The binder covers a surface made of a loop, the start of the helix that follows it, and a neighbouring helix, and this surface presents aromatic and aliphatic side chains among a few charged ones. The target is an archaeal dinitrogenase iron-molybdenum cofactor biosynthesis domain-containing protein. All structures and effects described here are computed, and none has been checked by experiment.

Target sequence: MRVKIAIPVKDNEGLESVISDVFSRAKYFFIGELEKERLVESSIIENEYTSLEYGAGPLVIKMLKDKGVKVVATREIGMGASSLLKSYGIKRIQASEGTTVKELIKLIQREL

Starting binder, a 72-residue minibinder: DEEELSEEQIDEIMDALIDIVDEMIKKVKGENKKTMRKYLEKLKKAKEKKNRKAFKKLVGILIDIYEADQRQ

The predicted pose of the binder on its target:
């Protein structure tokens, strides 16, 4: 079974990208598709809502839901974002500062 | 921020937020659902009138009601 994941990241360095300190206003999102123990497909997209004055959280979460994302790894997030992720059935995994996408994929795979 | 967004992009964002609020209302119960429906009507009118300040305020109110409802 394939599981689509998202990780907010600071840069566009593929698997070496570092998790962003923020979720809704992260500069990029790593989008990956996991099948069992393998990363099958991935890309990094720019966050079009980074500078939005309001509504960035709901919009980012809606975008992730529409892409079929089932798991996100994040640093701290607001209560509103947490609630909306839960209502869309998106699992959230808390991550530590400085963690790379590569490390987070391993963590997510253990939780699947 | 706003200077980088076209009027068309802002309109699309407002439409997306209205859709998200509509989905939130489906998950809310009782009096909160009625209250959110009332505010959603005002939100749509604010978009129609291109009143960005009112739109922003209404989004905040709607999200606050949603968060409070989901905490219970």
């Amino acid at each position: 079974m394939r599981v689509k994941i998202a990780i907010p990241v600071k840069d566009n360095e593929g698997l070496e990208s570092v998790i962003s300190d923020v979720f809704s206003r992260a500069k990029y999102f790593f989008i990956g598709e996991l099948e069992k123990e393998r990363l099958v497909e991935s890309s990094i997209i720019e966050n079009e809502y980074t500078s939005l004055e309001y509504g960035a959280g709901p919009l980012v979460i809606k975008m992730l839901k529409d892409k079929g994302v089932k798991v996100v790894a994040t640093r701290e997030i607001g209560m509103g974002a947490s609630s909306l992720l839960k209502s869309y059935g998106i699992k959230r995994i808390q991550a530590s500062e400085g963690t790379t996408v590569k490390e987070l994929i391993k963590l997510i795979q253990r939780e699947l | 921020d706003e200077e980088e967004l076209s009027e068309e992009q802002i309109d699309e964002i407002m439409d997306a937020l209205i859709d998200i609020v509509d989905e939130m209302i489906k998950k809310v119960k009782g009096e909160n659902k009625k209250t959110m429906r009332k505010y959603l009507e005002k939100l749509k009118k604010a978009k129609e009138k291109k009143n960005r300040k009112a739109f922003k305020k209404l989004v905040g109110i709607l999200i606050d009601i949603y968060e409070a409802d989901q905490r219970q």

On the target, the site spans loop residues E48 to G55 and helical stretches from P58 to K62 and M79 to Y88. The binder meets it with helices 1 and 3. Each substitution is made in the binder and judged against the parent sequence, the best design up to that point.

Trial 1 makes K56->L in helix 3, where the lysine lies against target E53 and Y54 and forms a salt bridge with E53. By the model, the variant is much less likely to bind. It cannot be placed reliably on the target, probably because leucine offers the glutamate no opposite charge.

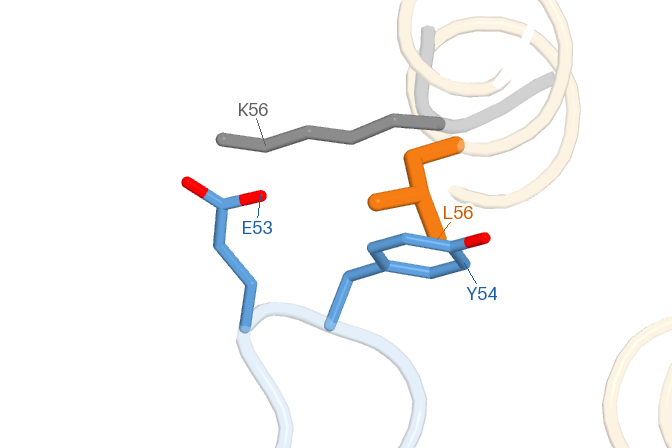
K56->L overlaid on the parent pose near target E53 and Y54, with the old side chain gray, the new one orange and target residues blue. Only one of the repeated predictions is pictured each time, with dashes for its possible hydrogen bonds; only those that persist from model to model count as bonds in the text.

Trial 2 tests Y66->R, replacing a helix 3 tyrosine that only grazes target S83, L84 and S87. The predicted chance of binding falls sharply. No dependable pose emerges, and a flexible, charged side chain may be a poor neighbour for this uncharged patch.

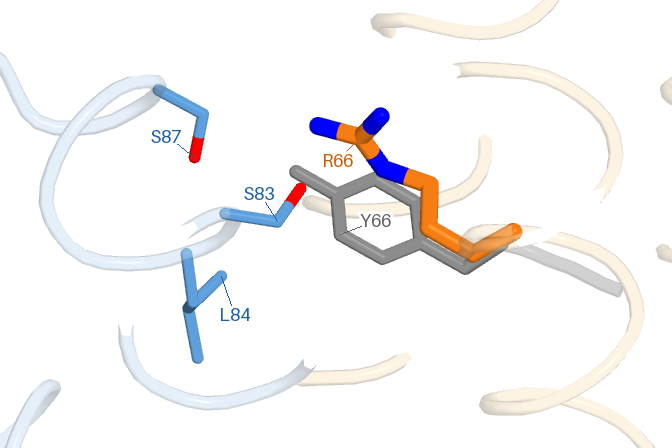
Y66->R overlaid on the parent pose near target S83, L84 and S87.

In trial 3, R71->K alters the end of helix 3, where the arginine rests on target M79. The model rates binding as less likely, and the pose becomes uncertain. Since the charge is kept, arginine's reach or its flat guanidinium group may be what suits the methionine.

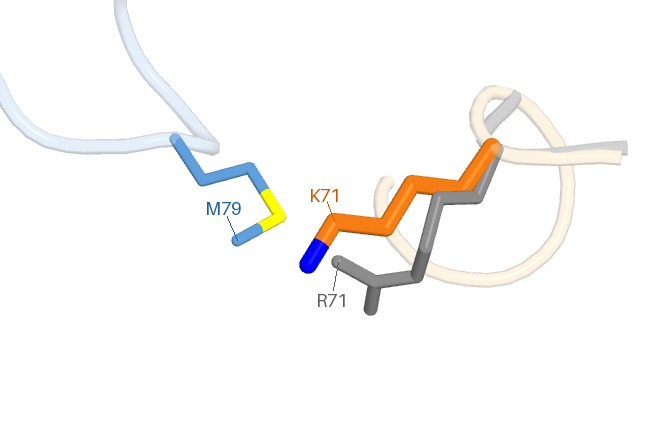
R71->K overlaid on the parent pose near target M79.

Trial 4 introduces F55->H at a helix 3 phenylalanine that sits against target Y54. This design is much more likely to bind, by the model, and becomes the parent sequence. Histidine keeps a ring against Y54 and adds a hydrogen bond to it, which plausibly explains the gain. Elsewhere, binder E23 now touches and hydrogen-bonds to target Y88, which may also contribute.

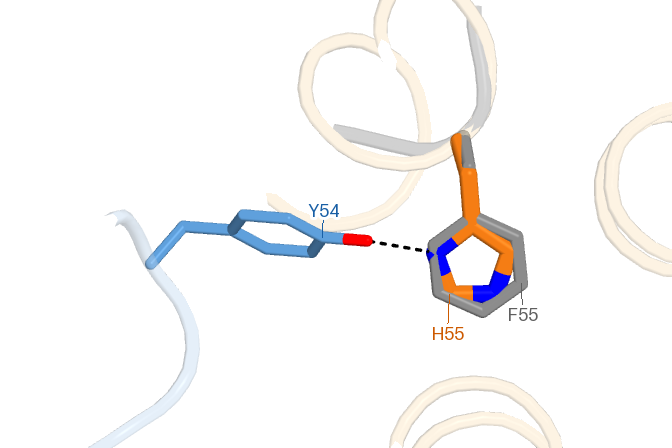
F55->H beside target Y54.

Trial 5 makes L17->F in helix 1, where the leucine nestles against target Y54, G55 and L59. Binding becomes far less likely in the model. The variant has no trustworthy placement, suggesting that a rigid ring does not fit where the target's loop runs into its helix.

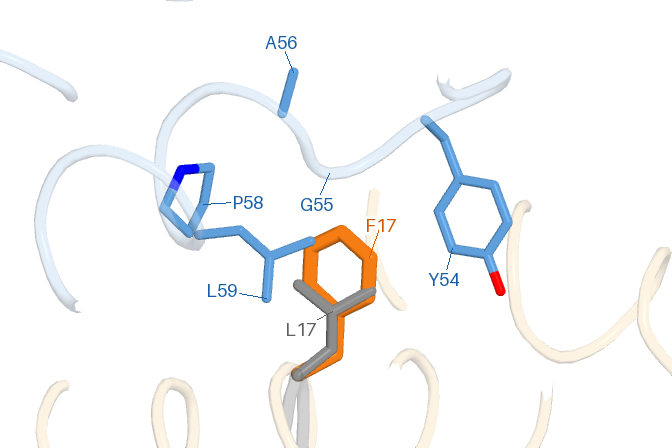
L17->F overlaid on the parent pose near target Y54, G55, A56, P58 and L59.

Trial 6 tests I20->L, at a helix 1 isoleucine in contact with target P58, L59 and K62. The model finds the variant much less likely to bind and cannot settle on a pose. The side chains are equal in size and similarly nonpolar, so the position of the branch probably matters.

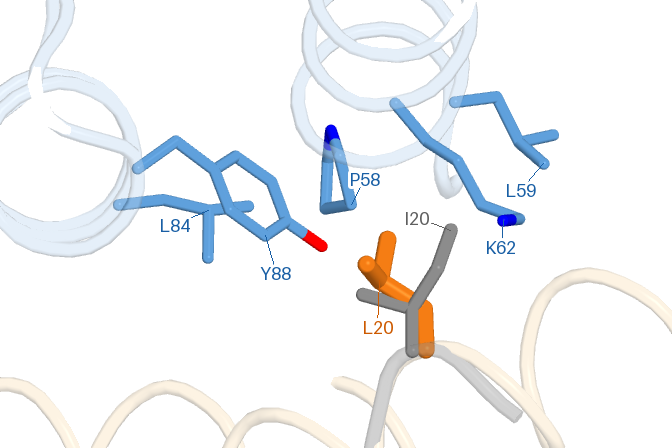
I20->L with target P58, L59, K62, L84 and Y88.

In trial 7, R52->Y replaces a helix 3 arginine at the fringe of target E53 and Y54. The modelled likelihood of binding drops steeply, and the placement is unreliable. So light a contact does not explain the result, although losing a positive charge near E53 may play a part.

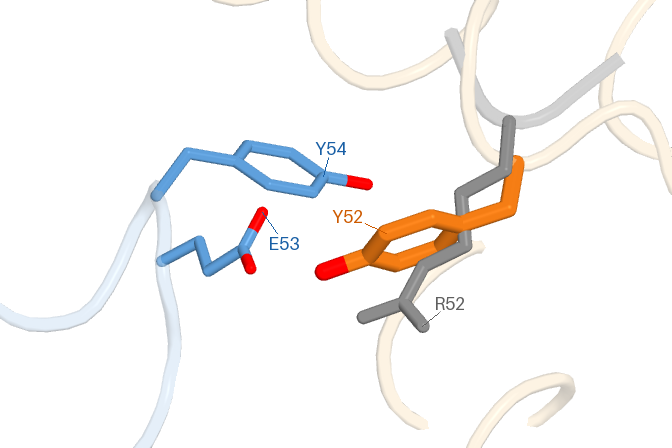
R52->Y with target E53 and Y54.

Trial 8 makes L17->I, again at the leucine that meets target Y54, G55 and L59. By the model, this variant is far less likely to bind. It too lacks a credible pose. Since both an isomer and a larger ring fare poorly, the site appears to select for leucine's particular shape.

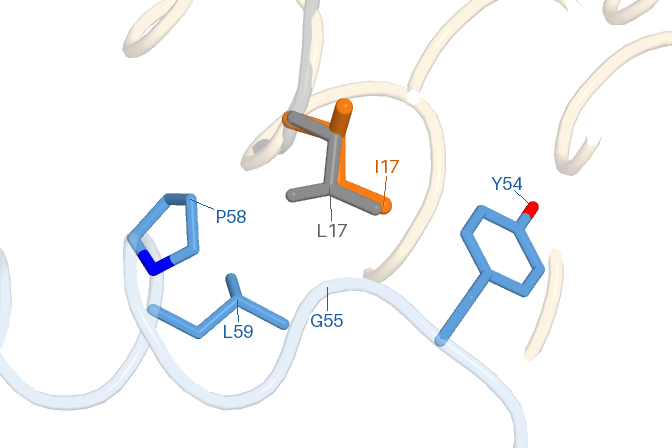
L17->I overlaid on the parent pose near target Y54, G55, P58 and L59.

Trial 9 introduces Y66->F, removing the hydroxyl from a tyrosine that, in the current parent, lies against target S83. The model makes binding more likely, and the substitution is carried forward with F55->H. The phenylalanine contacts both S83 and L84. Taken with the arginine result, this suggests a preference for a nonpolar ring. Binder K27 also gains a hydrogen bond to the backbone of target S87, while binder E23 no longer packs against target Y88.

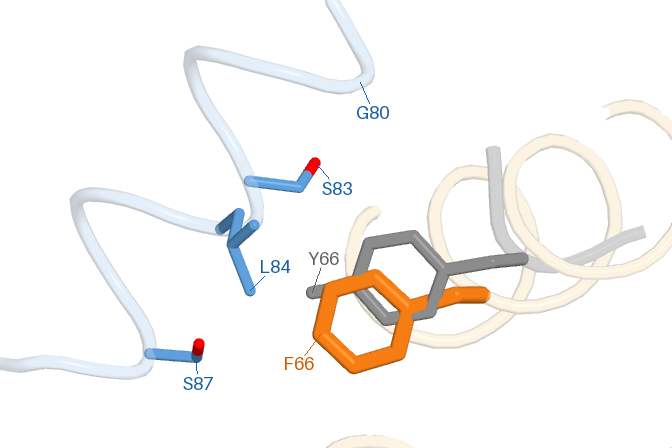
Y66->F with target G80, S83, L84 and S87.

Trial 10 tests H55->S at the histidine that leans on target Y54 and hydrogen-bonds to it. The variant is predicted to be much less likely to bind. Serine scarcely reaches Y54, so polarity alone seems insufficient. Of the three residues tried here, only histidine supplies both a ring and a hydrogen bond.

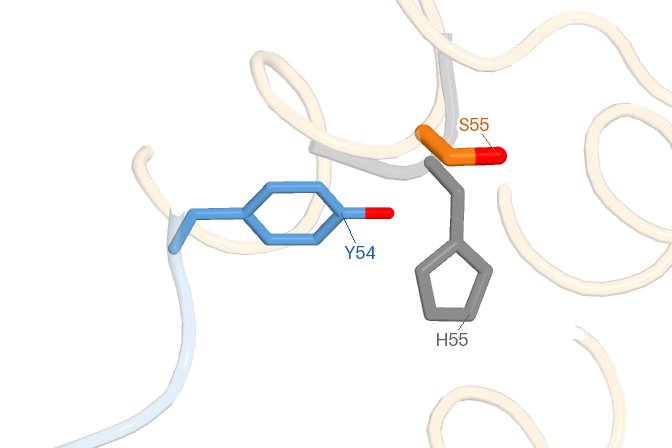
H55->S beside target Y54.

In trial 11, E23->S shortens a helix 1 glutamate that forms a salt bridge with target K62 and a hydrogen bond with target Y88. Binding is less likely, according to the model. Serine preserves the bond to Y88, which points to the missing charge pair as the probable cost.

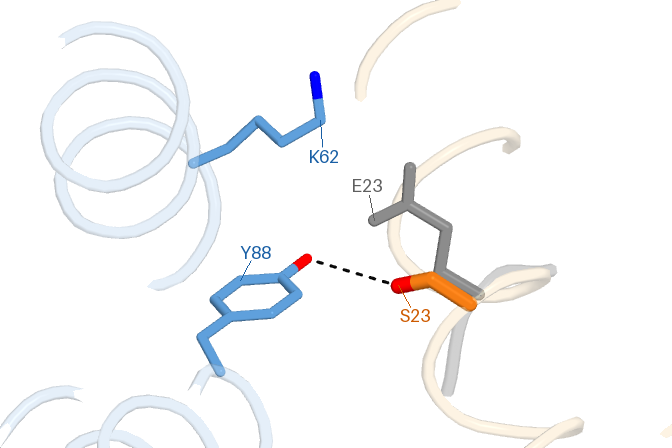
E23->S with target K62 and Y88.

Trial 12 makes I20->V, trimming the isoleucine that touches target P58, L59 and K62. The model judges this variant less likely to bind. Valine still meets P58 and K62 but falls short of L59, and binder E23 loses its salt bridge to K62. New contact between E23 and target Y88, and a hydrogen bond from binder E67 to the backbone of target G80, apparently do not compensate.

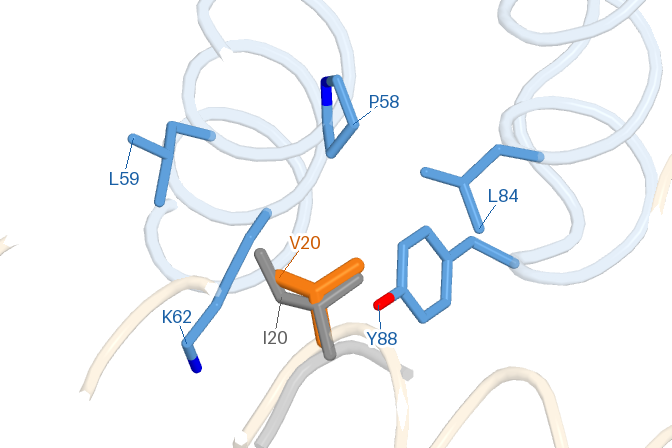
I20->V with target P58, L59, K62, L84 and Y88.

Trial 13 puts I20->S at the same position, against target P58, L59 and K62. The predicted likelihood of binding is much lower. Serine only brushes target P58, K62 and Y88. Binder E23 loses its bonds to K62 and Y88, and binder K56 no longer packs against target E53, although binder M24 reaches target P58 and binder E67 bonds to the target's G80 backbone. The leucine, valine and serine variants together imply that position 20 needs both the bulk and the branching of isoleucine.

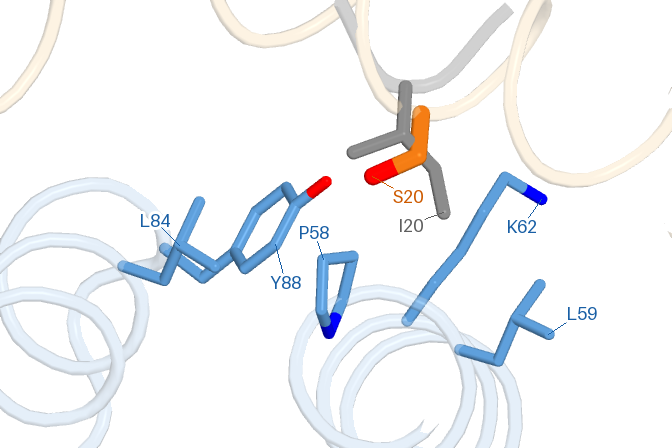
I20->S with target P58, L59, K62, L84 and Y88.

Trial 14 tests K27->E, reversing the charge of a helix 1 lysine that rests on target S87 and hydrogen-bonds to its backbone. By the model, the variant is about as likely to bind as the parent sequence, which is retained. Glutamate keeps the contact without the hydrogen bond, so that bond probably contributes little.

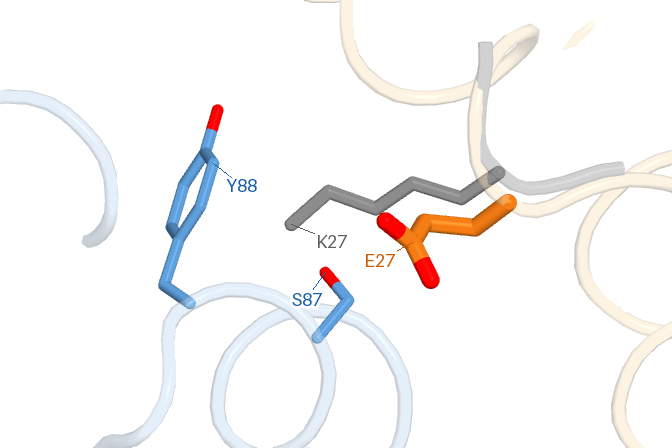
K27->E with target S87 and Y88.

Trial 15 applies K56->L to the current parent, in which the lysine still contacts target Y54 and pairs with target E53. Once more the model finds binding far less likely and gives no reliable pose. The gains at binder positions 55 and 66 evidently do not make this lysine dispensable.

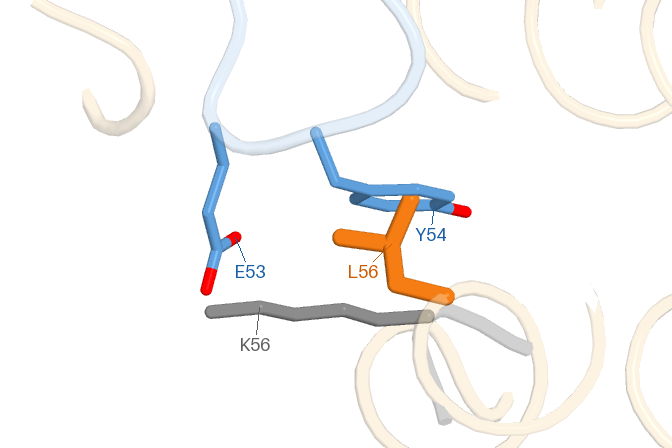
K56->L overlaid on the parent pose near target E53 and Y54.

In trial 16, I63->E replaces a helix 3 isoleucine that lies against target P58. The variant is much less likely to bind in the model, and its position on the target is uncertain. A carboxylate pressed against proline would probably shed water without finding a polar partner.

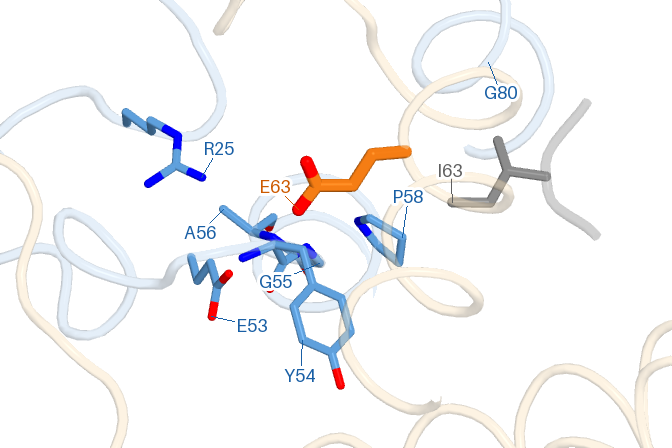
I63->E overlaid on the parent pose near target R25, E53, Y54, G55, A56, P58 and G80.

Trial 17 introduces L5->Y in the binder's N-terminal loop, where the leucine makes only glancing contact with target L52. The model rates this design as more likely to bind, and it becomes the parent sequence. Tyrosine lies against target S51 and L52 and hydrogen-bonds to the backbone of target E48. Its longer reach and polar tip seem to extend the interface along the target's loop.

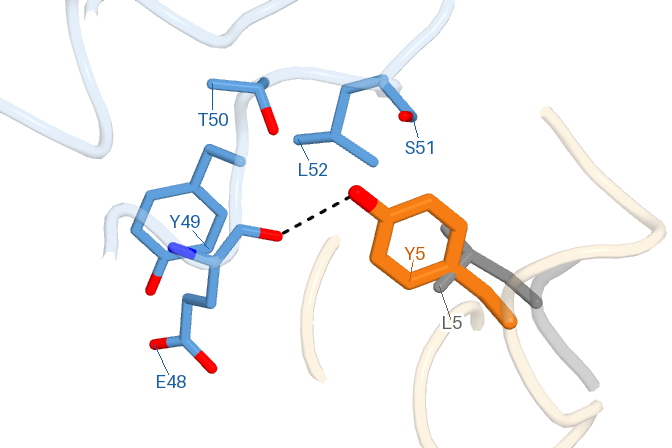
L5->Y with target E48, Y49, T50, S51 and L52.

The best design overall carries L5->Y/F55->H/Y66->F. By the model it is much more likely to bind than the starting binder, and its interface is predicted with confidence.

Final sequence: DEEEYSEEQIDEIMDALIDIVDEMIKKVKGENKKTMRKYLEKLKKAKEKKNRKAHKKLVGILIDIFEADQRQ

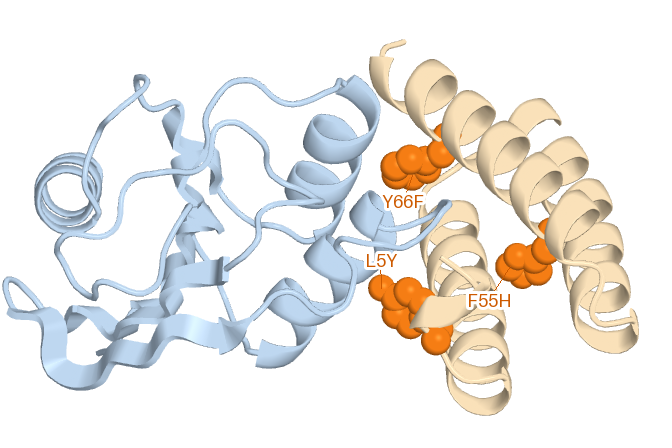
The final complex, with the target pale blue, the binder pale orange and the side chains that differ from the start shown as orange spheres.

For this target, the predictions favor a closely fitted aliphatic centre, with binder L17, I20 and I63 covering the target surface from Y54 to K62. They disfavor isomer swaps at 17 or 20, a ring at 17, smaller residues at 20 and an acid at 63. Around that centre they favor rings matched to their surroundings: binder H55 to pack and hydrogen-bond with target Y54, nonpolar binder F66 against target S83 and L84, and binder Y5 along the target's E48 to L52 loop. Serine at 55 and arginine at 66 are best avoided. The predictions also favor keeping the charge pairs of binder K56 with target E53 and binder E23 with target K62, along with binder R52 near target E53 and binder R71 on target M79. Binder position 27 appears more tolerant, accepting either lysine or glutamate.